Refining a minibinder against a PPC domain-containing protein

An isoleucine juts from a strand of the target, a PPC domain-containing protein from Bacillota, and both a helix and a strand of a 63-residue minibinder rest against it. All structures and binding effects here are predicted from computer models, not measured.

Target sequence: MKQFTGEIGGRVIILRLDKGELMLESIKQTIKDLDIKNATLMCGYGTFSDAKMHMVTTTGEFPAGNIFPEWKDAPLELASMTGVIADGEPHIHMVISQGKETFAGHLEDGCAVCYVGEVVIYEHKNIELVRVPTDWGPEHLDVKE

Starting binder: MIKEEDLTPEEKKAYALMSPKQQEIYLELLSKGIKVYDLEVVAPTPDNPDELKTYYFHIDRDN

Predicted complex (target, then binder):
Amino acid sequence: MKQFTGEIGGRVIILRLDKGELMLESIKQTIKDLDIKNATLMCGYGTFSDAKMHMVTTTGEFPAGNIFPEWKDAPLELASMTGVIADGEPHIHMVISQGKETFAGHLEDGCAVCYVGEVVIYEHKNIELVRVPTDWGPEHLDVKE
Amino acid sequence: MIKEEDLTPEEKKAYALMSPKQQEIYLELLSKGIKVYDLEVVAPTPDNPDELKTYYFHIDRDN
């Protein structure tokens, strides 16, 4: 375990996405437009008509296996979204439902808002996050030198 | 429920390379009517059975 400490003292950013707007793409555009570096994606919710995520299919294997389920023209609830923006790079997981079925995974491009989407981002101060390669596997969260 | 025998020839090629864990998840998603066109399958390299590699598959949506 490794711990990183900063301060909650940057901006509170609230996004309203309208019908047809793309969730991850809009978050990426907001990061660029506002020059967001280090932040918590505090929550996100709403409805989708289209979605894509990925989820791991392996345990302990390197490299990891993944599967990329897609929904098109489907009534989906976005029940939860959370993540970390490190050095302007978002890493976001979500929970969606279709009727009584629930799916969770890594947010991909192509999730289109059906009715409305709302996202809250808390920007941090006094911390410089980055994701760095490891000699054991995928990138992990660290601090810039 | 979708079983291996119900897969198209293209799907069967990817399925044969999948681990049992990935096969189970794949069939479950398809059985729920969820589209799966993209996969990252972990399998040994042809030249070194001790070396694992992730293979990308894009499966034809039309069957």
């Amino acid at each position: 375990m490794k711990q990183f400490t900063g301060e909650i003292g940057g901006r509170v950013i609230i996004l309203r996405l309208d019908k047809g707007e793309l969730m991850l793409e809009s978050i990426k555009q907001t990061i660029k437009d506002l020059d967001i570096k280090n932040a918590t994606l505090m929550c996100g919710y709403g409805t989708f008509s289209d979605a894509k995520m990925h989820m791991v299919t392996t345990t302990g294997e390197f490299p990891a296996g993944n599967i990329f389920p897609e929904w098109k023209d489907a009534p989906l609830e976005l029940a939860s979204m959370t993540g970390v923006i490190a050095d302007g790079e978002p890493h976001i997981h979500m929970v969606i439902s279709q009727g009584k079925e629930t799916f969770a995974g890594h947010l991909e491009d192509g999730c289109a808002v059906c009715y409305v989407g709302e996202v809250v981002i808390y920007e941090h101060k006094n911390i410089e996050l980055v994701r760095v390669p490891t000699d054991w596997g995928p990138e992990h969260l660290d601090v810039k030198e | 429920m979708i079983k291996e025998e119900d897969l198209t020839p293209e799907e069967k090629k990817a399925y044969a390379l999948m681990s049992p864990k990935q096969q189970e998840i794949y069939l479950e998603l398809l059985s729920k009517g969820i589209k799966v066109y993209d996969l990252e399958v972990v399998a040994p390299t042809p030249d070194n059975p001790d070396e694992l590699k992730t293979y990308y598959f894009h499966i034809d949506r039309d069957n």

That isoleucine is the target's Ile67. The binder's first strand pairs with the target strand that carries it, while the binder's second helix reaches the target loop holding Thr57 to Thr59. Each candidate is made from the best design so far, called the baseline, and compared with it. Substitutions always refer to the binder.

The first candidate changes lysine 32 to tryptophan, leucine 39 to isoleucine, glutamate 40 to serine and leucine 52 to valine. Relative to the baseline, it is predicted to be a far poorer binder. No reliable complex emerges, so the new contacts are unknown. The original lysine forms a salt bridge with target Glu101, and the glutamate hydrogen-bonds to target Asn66, but no single substitution can be blamed.

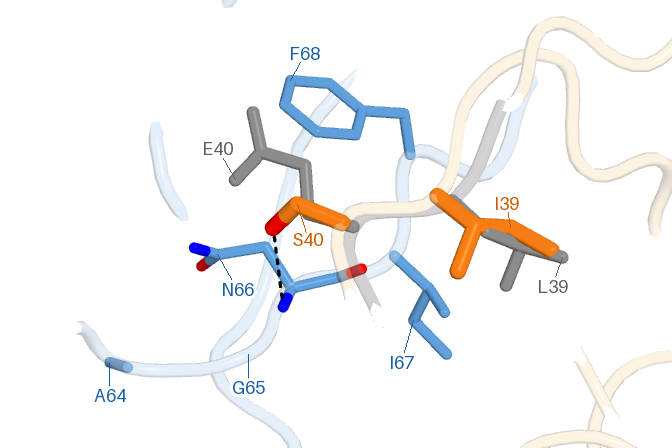
Glutamate 40 to serine and leucine 39 to isoleucine near target Asn66, Ile67 and Phe68, with old side chains gray, new ones orange and target residues blue. Only one of the repeated predictions is pictured each time, with dashes for its possible hydrogen bonds; the description keeps to bonds found in a majority of the models.

With leucine 29 to phenylalanine, glutamate 40 to arginine, valine 42 to glycine and leucine 52 to phenylalanine introduced, predicted affinity falls steeply. Again the model cannot place the binder with confidence. Arginine reverses the charge beside target Asn66, while glycine removes a side chain lying against target Thr58 and Ala64 and may loosen the binder's strand. Either could contribute, as could the added rings.

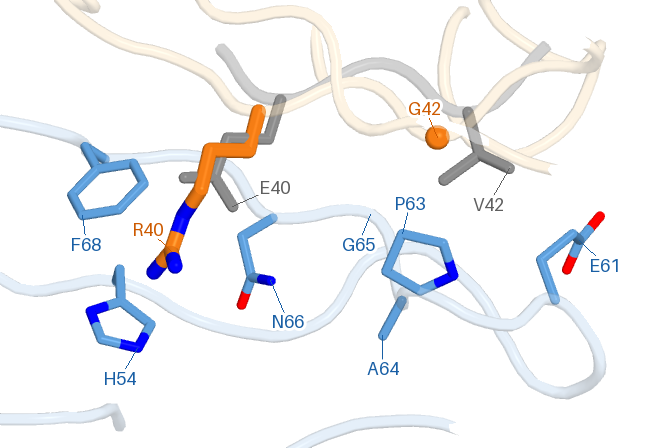
Glutamate 40 to arginine and valine 42 to glycine near target Pro63, Ala64, Asn66 and Phe68.

Under tyrosine 37 to alanine and leucine 39 to isoleucine, computed affinity holds about steady. These first-strand positions originally press against target Glu70 and Ile67 respectively, whereas their replacements only graze the target. Binder Ile25 also leaves Ile67. That packing appears dispensable here, and the baseline stays.

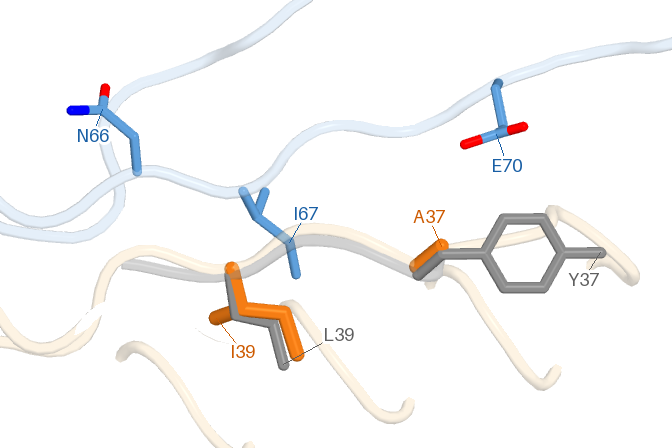
Tyrosine 37 to alanine and leucine 39 to isoleucine beside target Asn66, Ile67 and Glu70.

Where glutamine 22 to asparagine and leucine 39 to phenylalanine are made, modelled affinity is roughly preserved. The shorter amide on the helix still touches target Thr57 and hydrogen-bonds to its backbone, while the phenylalanine makes little contact. Binder Lys21 loses its bond to target Thr59 and binder Ile25 loses its packing, but a new salt bridge from binder Arg61 to target Glu70 may compensate. Neither substitution is kept.

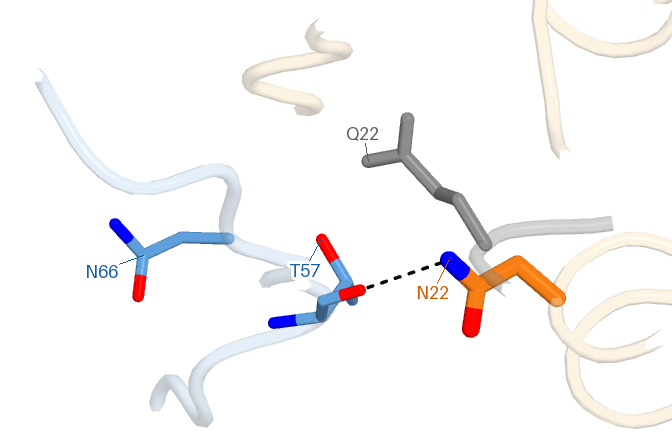
Glutamine 22 to asparagine beside target Thr57 and Asn66.

Together, tyrosine 26 to tryptophan, lysine 32 to asparagine, isoleucine 34 to glutamine and threonine 54 to methionine make a poorer binder in the prediction. The tryptophan and methionine retain contact with target Ile67 and Pro63, while the asparagine gives up the salt bridge to target Glu101. Binder Gln34 adds hydrogen bonds to target Glu70 and Trp71, yet places a polar amide against the rings of Pro69, Trp71 and Phe103. Shielding it from water may cost more than those bonds repay.

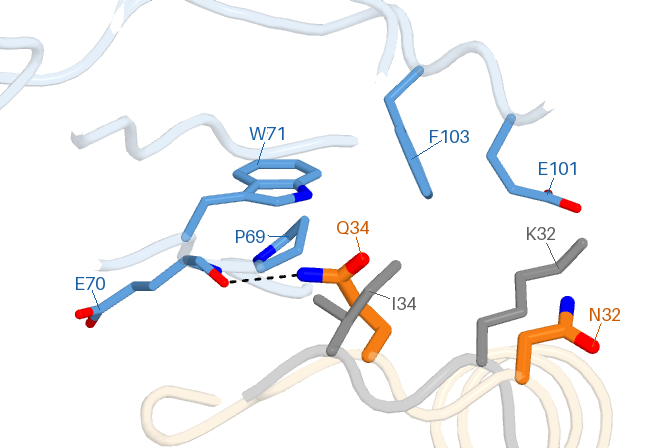
Isoleucine 34 to glutamine and lysine 32 to asparagine near target Pro69, Trp71, Glu101 and Phe103.

With glutamine 22 to arginine and lysine 53 to proline introduced, predicted affinity drops sharply. The complex is too uncertain to read. A long, charged arginine may not fit where glutamine bonds to target Thr57. Binder Lys53 hardly meets the target, but proline lacks a backbone amide hydrogen and could disrupt the binder's second strand.

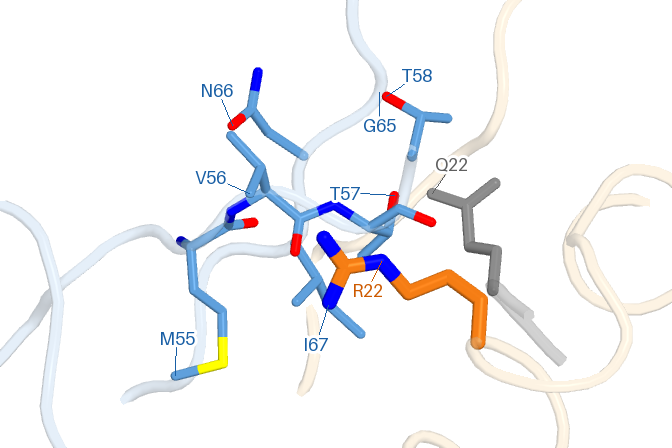
Glutamine 22 to arginine, overlaid on the baseline's pose, near target Thr57, Asn66 and Ile67.

Under lysine 32 to serine and lysine 53 to aspartate, expected affinity is essentially unchanged. Serine is too short and neutral to keep the salt bridge with target Glu101, and position 53 still only brushes target Pro63. The bridge therefore seems to be worth little, as is common for charge pairs exposed to water. The starting design remains the baseline.

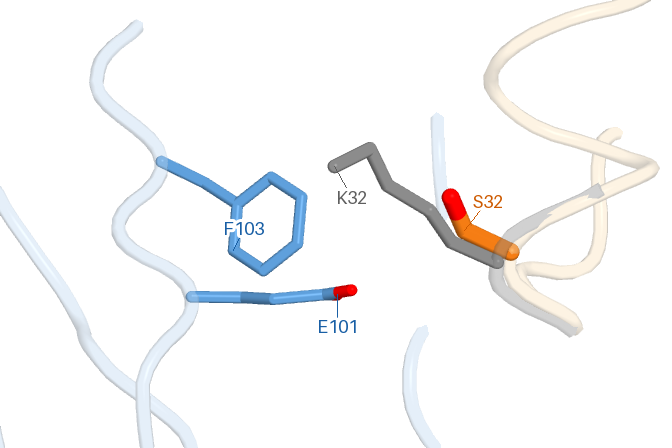
Lysine 32 to serine beside target Glu101 and Phe103.

Where leucine 29 to isoleucine and glutamate 40 to leucine are made, computed affinity falls a long way. Binder Ile29 still lies against target Ile67. Binder Leu40 keeps the backbone bond to target Asn66 and the packing on Asn66 and Phe68, but its hydrocarbon side chain cannot hydrogen-bond. Losing that polar link is a plausible cause, although binder Ile25 and Val42 also shed contacts.

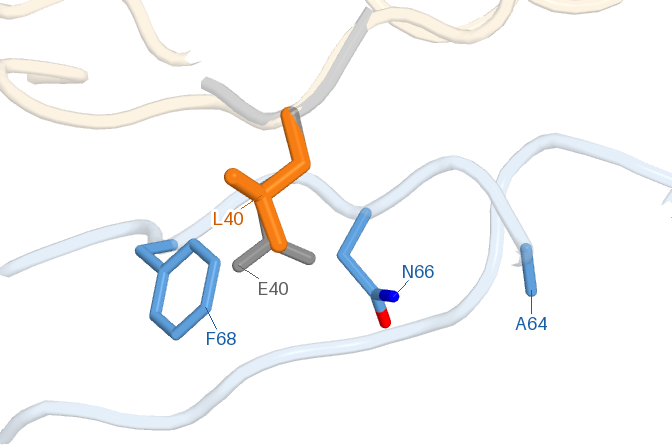
Glutamate 40 to leucine beside target Ala64, Asn66 and Phe68.

The next candidate combines lysine 21 to asparagine, leucine 29 to isoleucine, lysine 32 to methionine and glutamate 40 to leucine. It is predicted to be a much weaker binder than the baseline, and yields no trustworthy structure. It repeats the previous pair and also replaces the helix lysines that reach target Thr59 and Glu101. Every candidate so far lacking binder Glu40 fares badly, though none changes it alone.

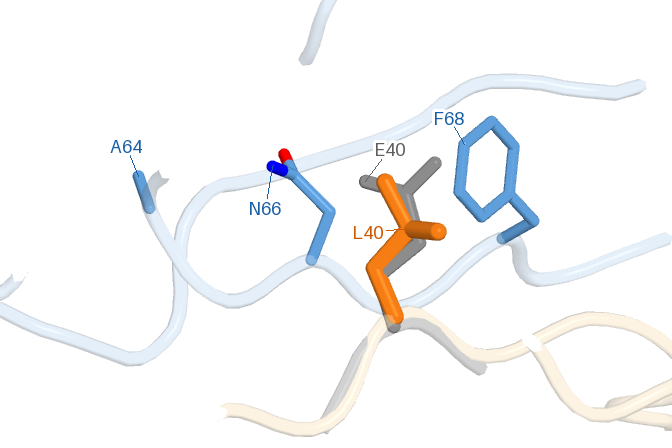
Glutamate 40 to leucine near target Asn66 and Phe68.

With tyrosine 26 to arginine and valine 42 to isoleucine introduced, modelled affinity falls heavily. No dependable binding arrangement is found. Arginine puts a charge where an aromatic ring covers the nonpolar Ile67 of the target, and isoleucine adds bulk beside target Thr58 and Ala64. The former is the harsher chemical change, but their effects cannot be separated.

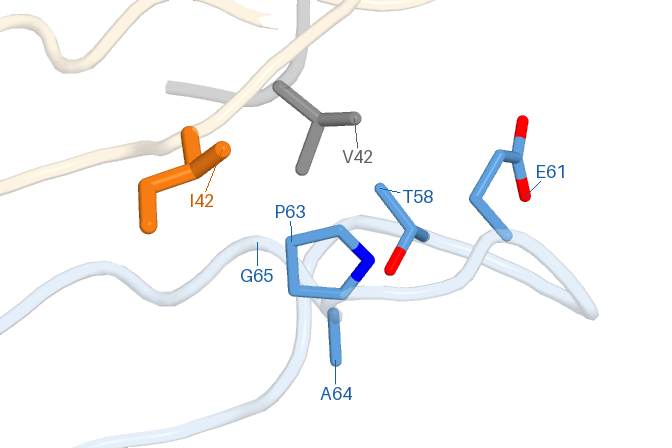
Valine 42 to isoleucine, overlaid on the baseline's pose, near target Thr58, Pro63 and Ala64.

Under lysine 13 to glutamate and tyrosine 37 to isoleucine, predicted affinity goes up. Position 13, on the first helix, has no lasting target contact either way. Position 37 switches from target Glu70 to Ile67, and binder Val42 gains contact with target Pro63, while binder Leu52 leaves target Glu61. Isoleucine suits both a strand and a nonpolar partner, which may explain the gain. This candidate becomes the baseline.

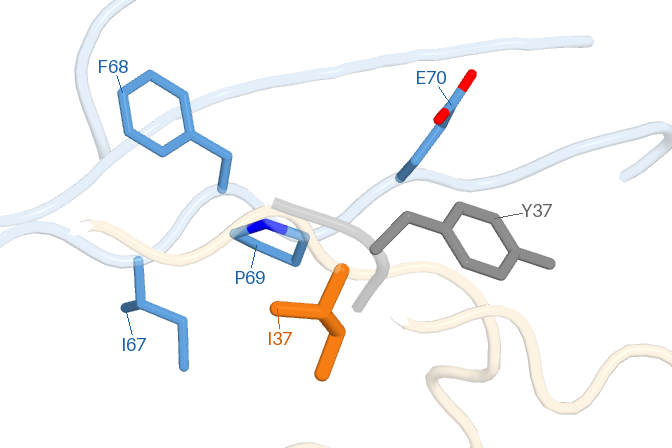
Tyrosine 37 to isoleucine beside target Ile67, Phe68, Pro69 and Glu70.

Where serine 19 to proline, glutamate 28 to aspartate, leucine 39 to isoleucine and leucine 52 to lysine are made, computed affinity climbs. The contacts explain little: binder Ile39 touches target Ile67 as leucine does, Asp28 stays clear of the target, and Pro19 and Lys52 only skim target Thr58 and Glu61. Proline may stiffen its loop, and lysine may benefit from the nearby negative charge. All four are carried forward.

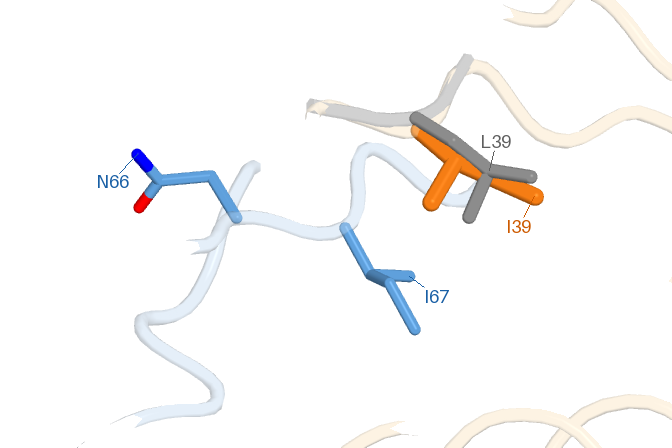
Leucine 39 to isoleucine beside target Asn66 and Ile67.

Relative to that baseline, lysine 21 to glutamine and asparagine 63 to glutamine give a better binder in the prediction. In the baseline, Lys21 scarcely reaches the target's threonine loop. Glutamine settles against Thr58 and Thr59 and hydrogen-bonds to both the backbone and side chain of Thr59, as suits an amide that can donate and accept. Position 63 stays away from the target, so Gln21 is the likelier contributor, despite some lost packing at binder Leu29 and Ile39. Both substitutions join the baseline.

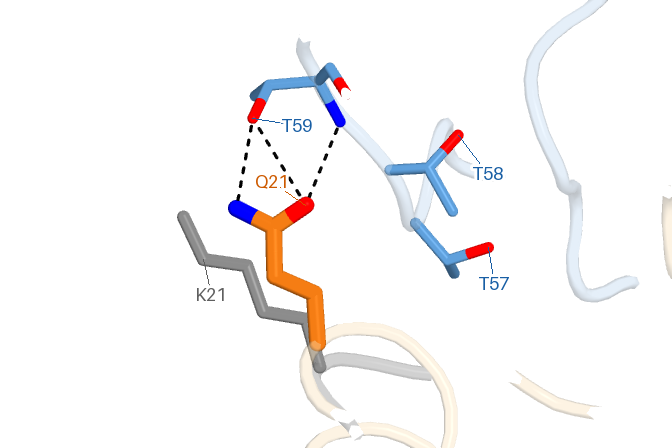
Lysine 21 to glutamine beside target Thr57, Thr58 and Thr59.

With proline 19 to glycine, isoleucine 25 to tyrosine, aspartate 38 to methionine and aspartate 60 to tyrosine introduced, expected affinity falls sharply. Binder Tyr25 extends its packing from target Thr57 to Met55 and Ile67, while Gly19 and Tyr60 make no stable contact. Binder Met38 keeps the backbone bond to target Phe68 but forfeits the salt bridge to target Lys52. That loss, perhaps with a floppier glycine loop, may outweigh the extra packing.

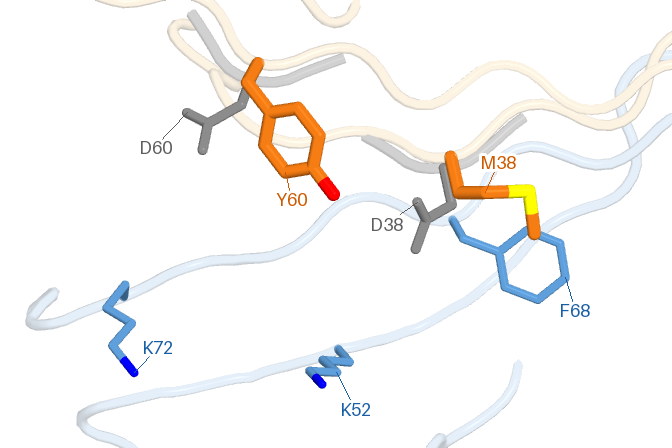
Aspartate 38 to methionine and aspartate 60 to tyrosine near target Lys52, Phe68 and Lys72.

Under leucine 29 to isoleucine and aspartate 38 to tryptophan, predicted affinity goes down. Binder Ile29 keeps its partners, target Ile67 and Phe103, although binder Tyr26 leaves Ile67. Tryptophan retains the contacts with target Phe68 but cannot pair with the charge of target Lys52. That bridge may be worth more than relief from repulsion by target Glu70, though Ile29, seen only in weaker candidates, may share the cost.

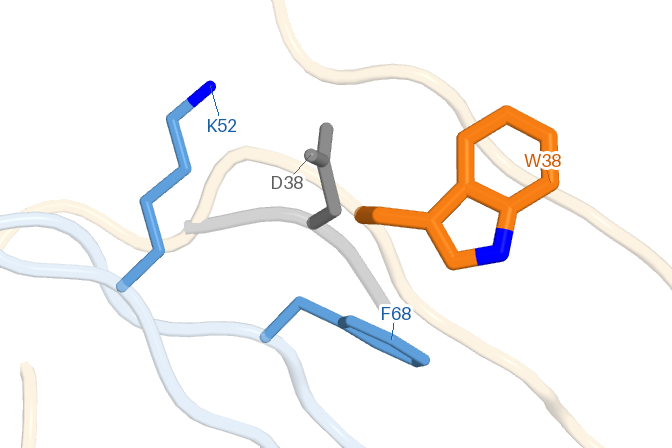
Aspartate 38 to tryptophan beside target Lys52 and Phe68.

Where glutamine 22 to tyrosine and isoleucine 39 to serine are made, modelled affinity drops far below the baseline. Tyrosine still touches target Thr57 but loses the hydrogen bonds to it, and neighboring binder Gln21 loses its bonds to target Thr59. The ring probably displaces the helix from this loop. Position 39 makes only slight contact before and after, although serine could weaken the binder's own packing.

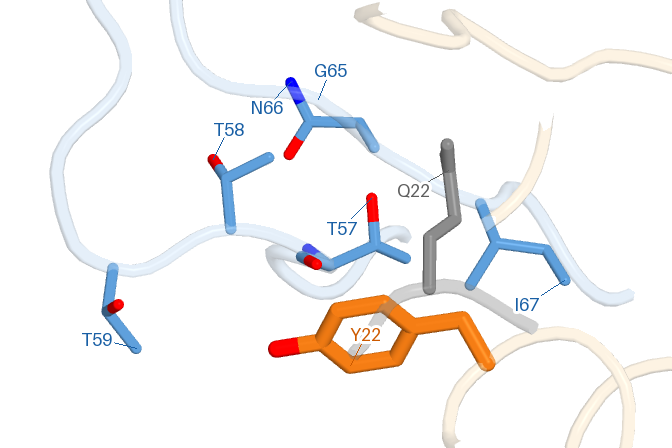
Glutamine 22 to tyrosine near target Thr57, Thr58, Thr59 and Ile67.

The best design overall is the baseline that gains Gln21 and Gln63, on top of Glu13, Pro19, Asp28, Ile37, Ile39 and Lys52. It is predicted to bind far better than the start, with a confidently modelled interface.

Final binder: MIKEEDLTPEEKEAYALMPPQQQEIYLDLLSKGIKVIDIEVVAPTPDNPDEKKTYYFHIDRDQ

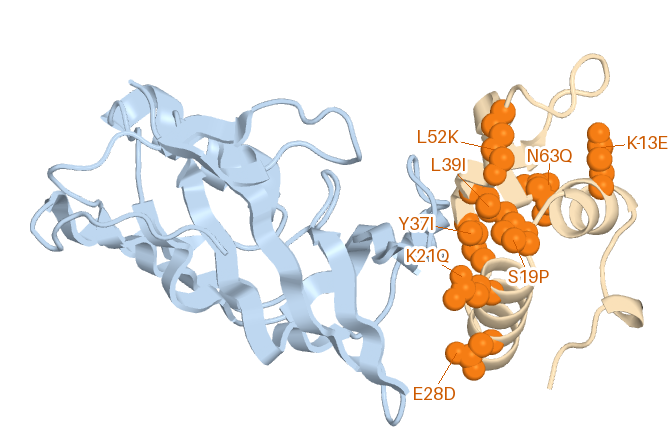
The whole final complex, with the target pale blue, the binder pale orange and side chains that differ from the start as orange spheres.

Against this target, the predictions favor amides at binder positions 21 and 22, preferably glutamines, to hydrogen-bond with target Thr59 and Thr57. They favor nonpolar or aromatic side chains beside them: binder Ile25 on target Thr57, Tyr26 and Leu29 on Ile67, and Ile34 on Pro69, Trp71 and Phe103. Along the paired strand, binder positions 36, 38 and 40 supply backbone bonds. Acidic side chains are favored at the latter two, Asp38 for target Lys52 and Glu40 for target Asn66, followed by a compact Val42 against target Pro63.

Binder positions 32, 37 and 39 appear more forgiving, and lysine at binder position 52 offers a salt bridge to target Glu61. The predictions argue against bulky residues at position 22, polar or charged replacements in the nonpolar patch, proline or glycine within the strands, and trading the acids at 38 and 40 for extra packing. Because the substitutions are tested in groups, each preference remains an inference.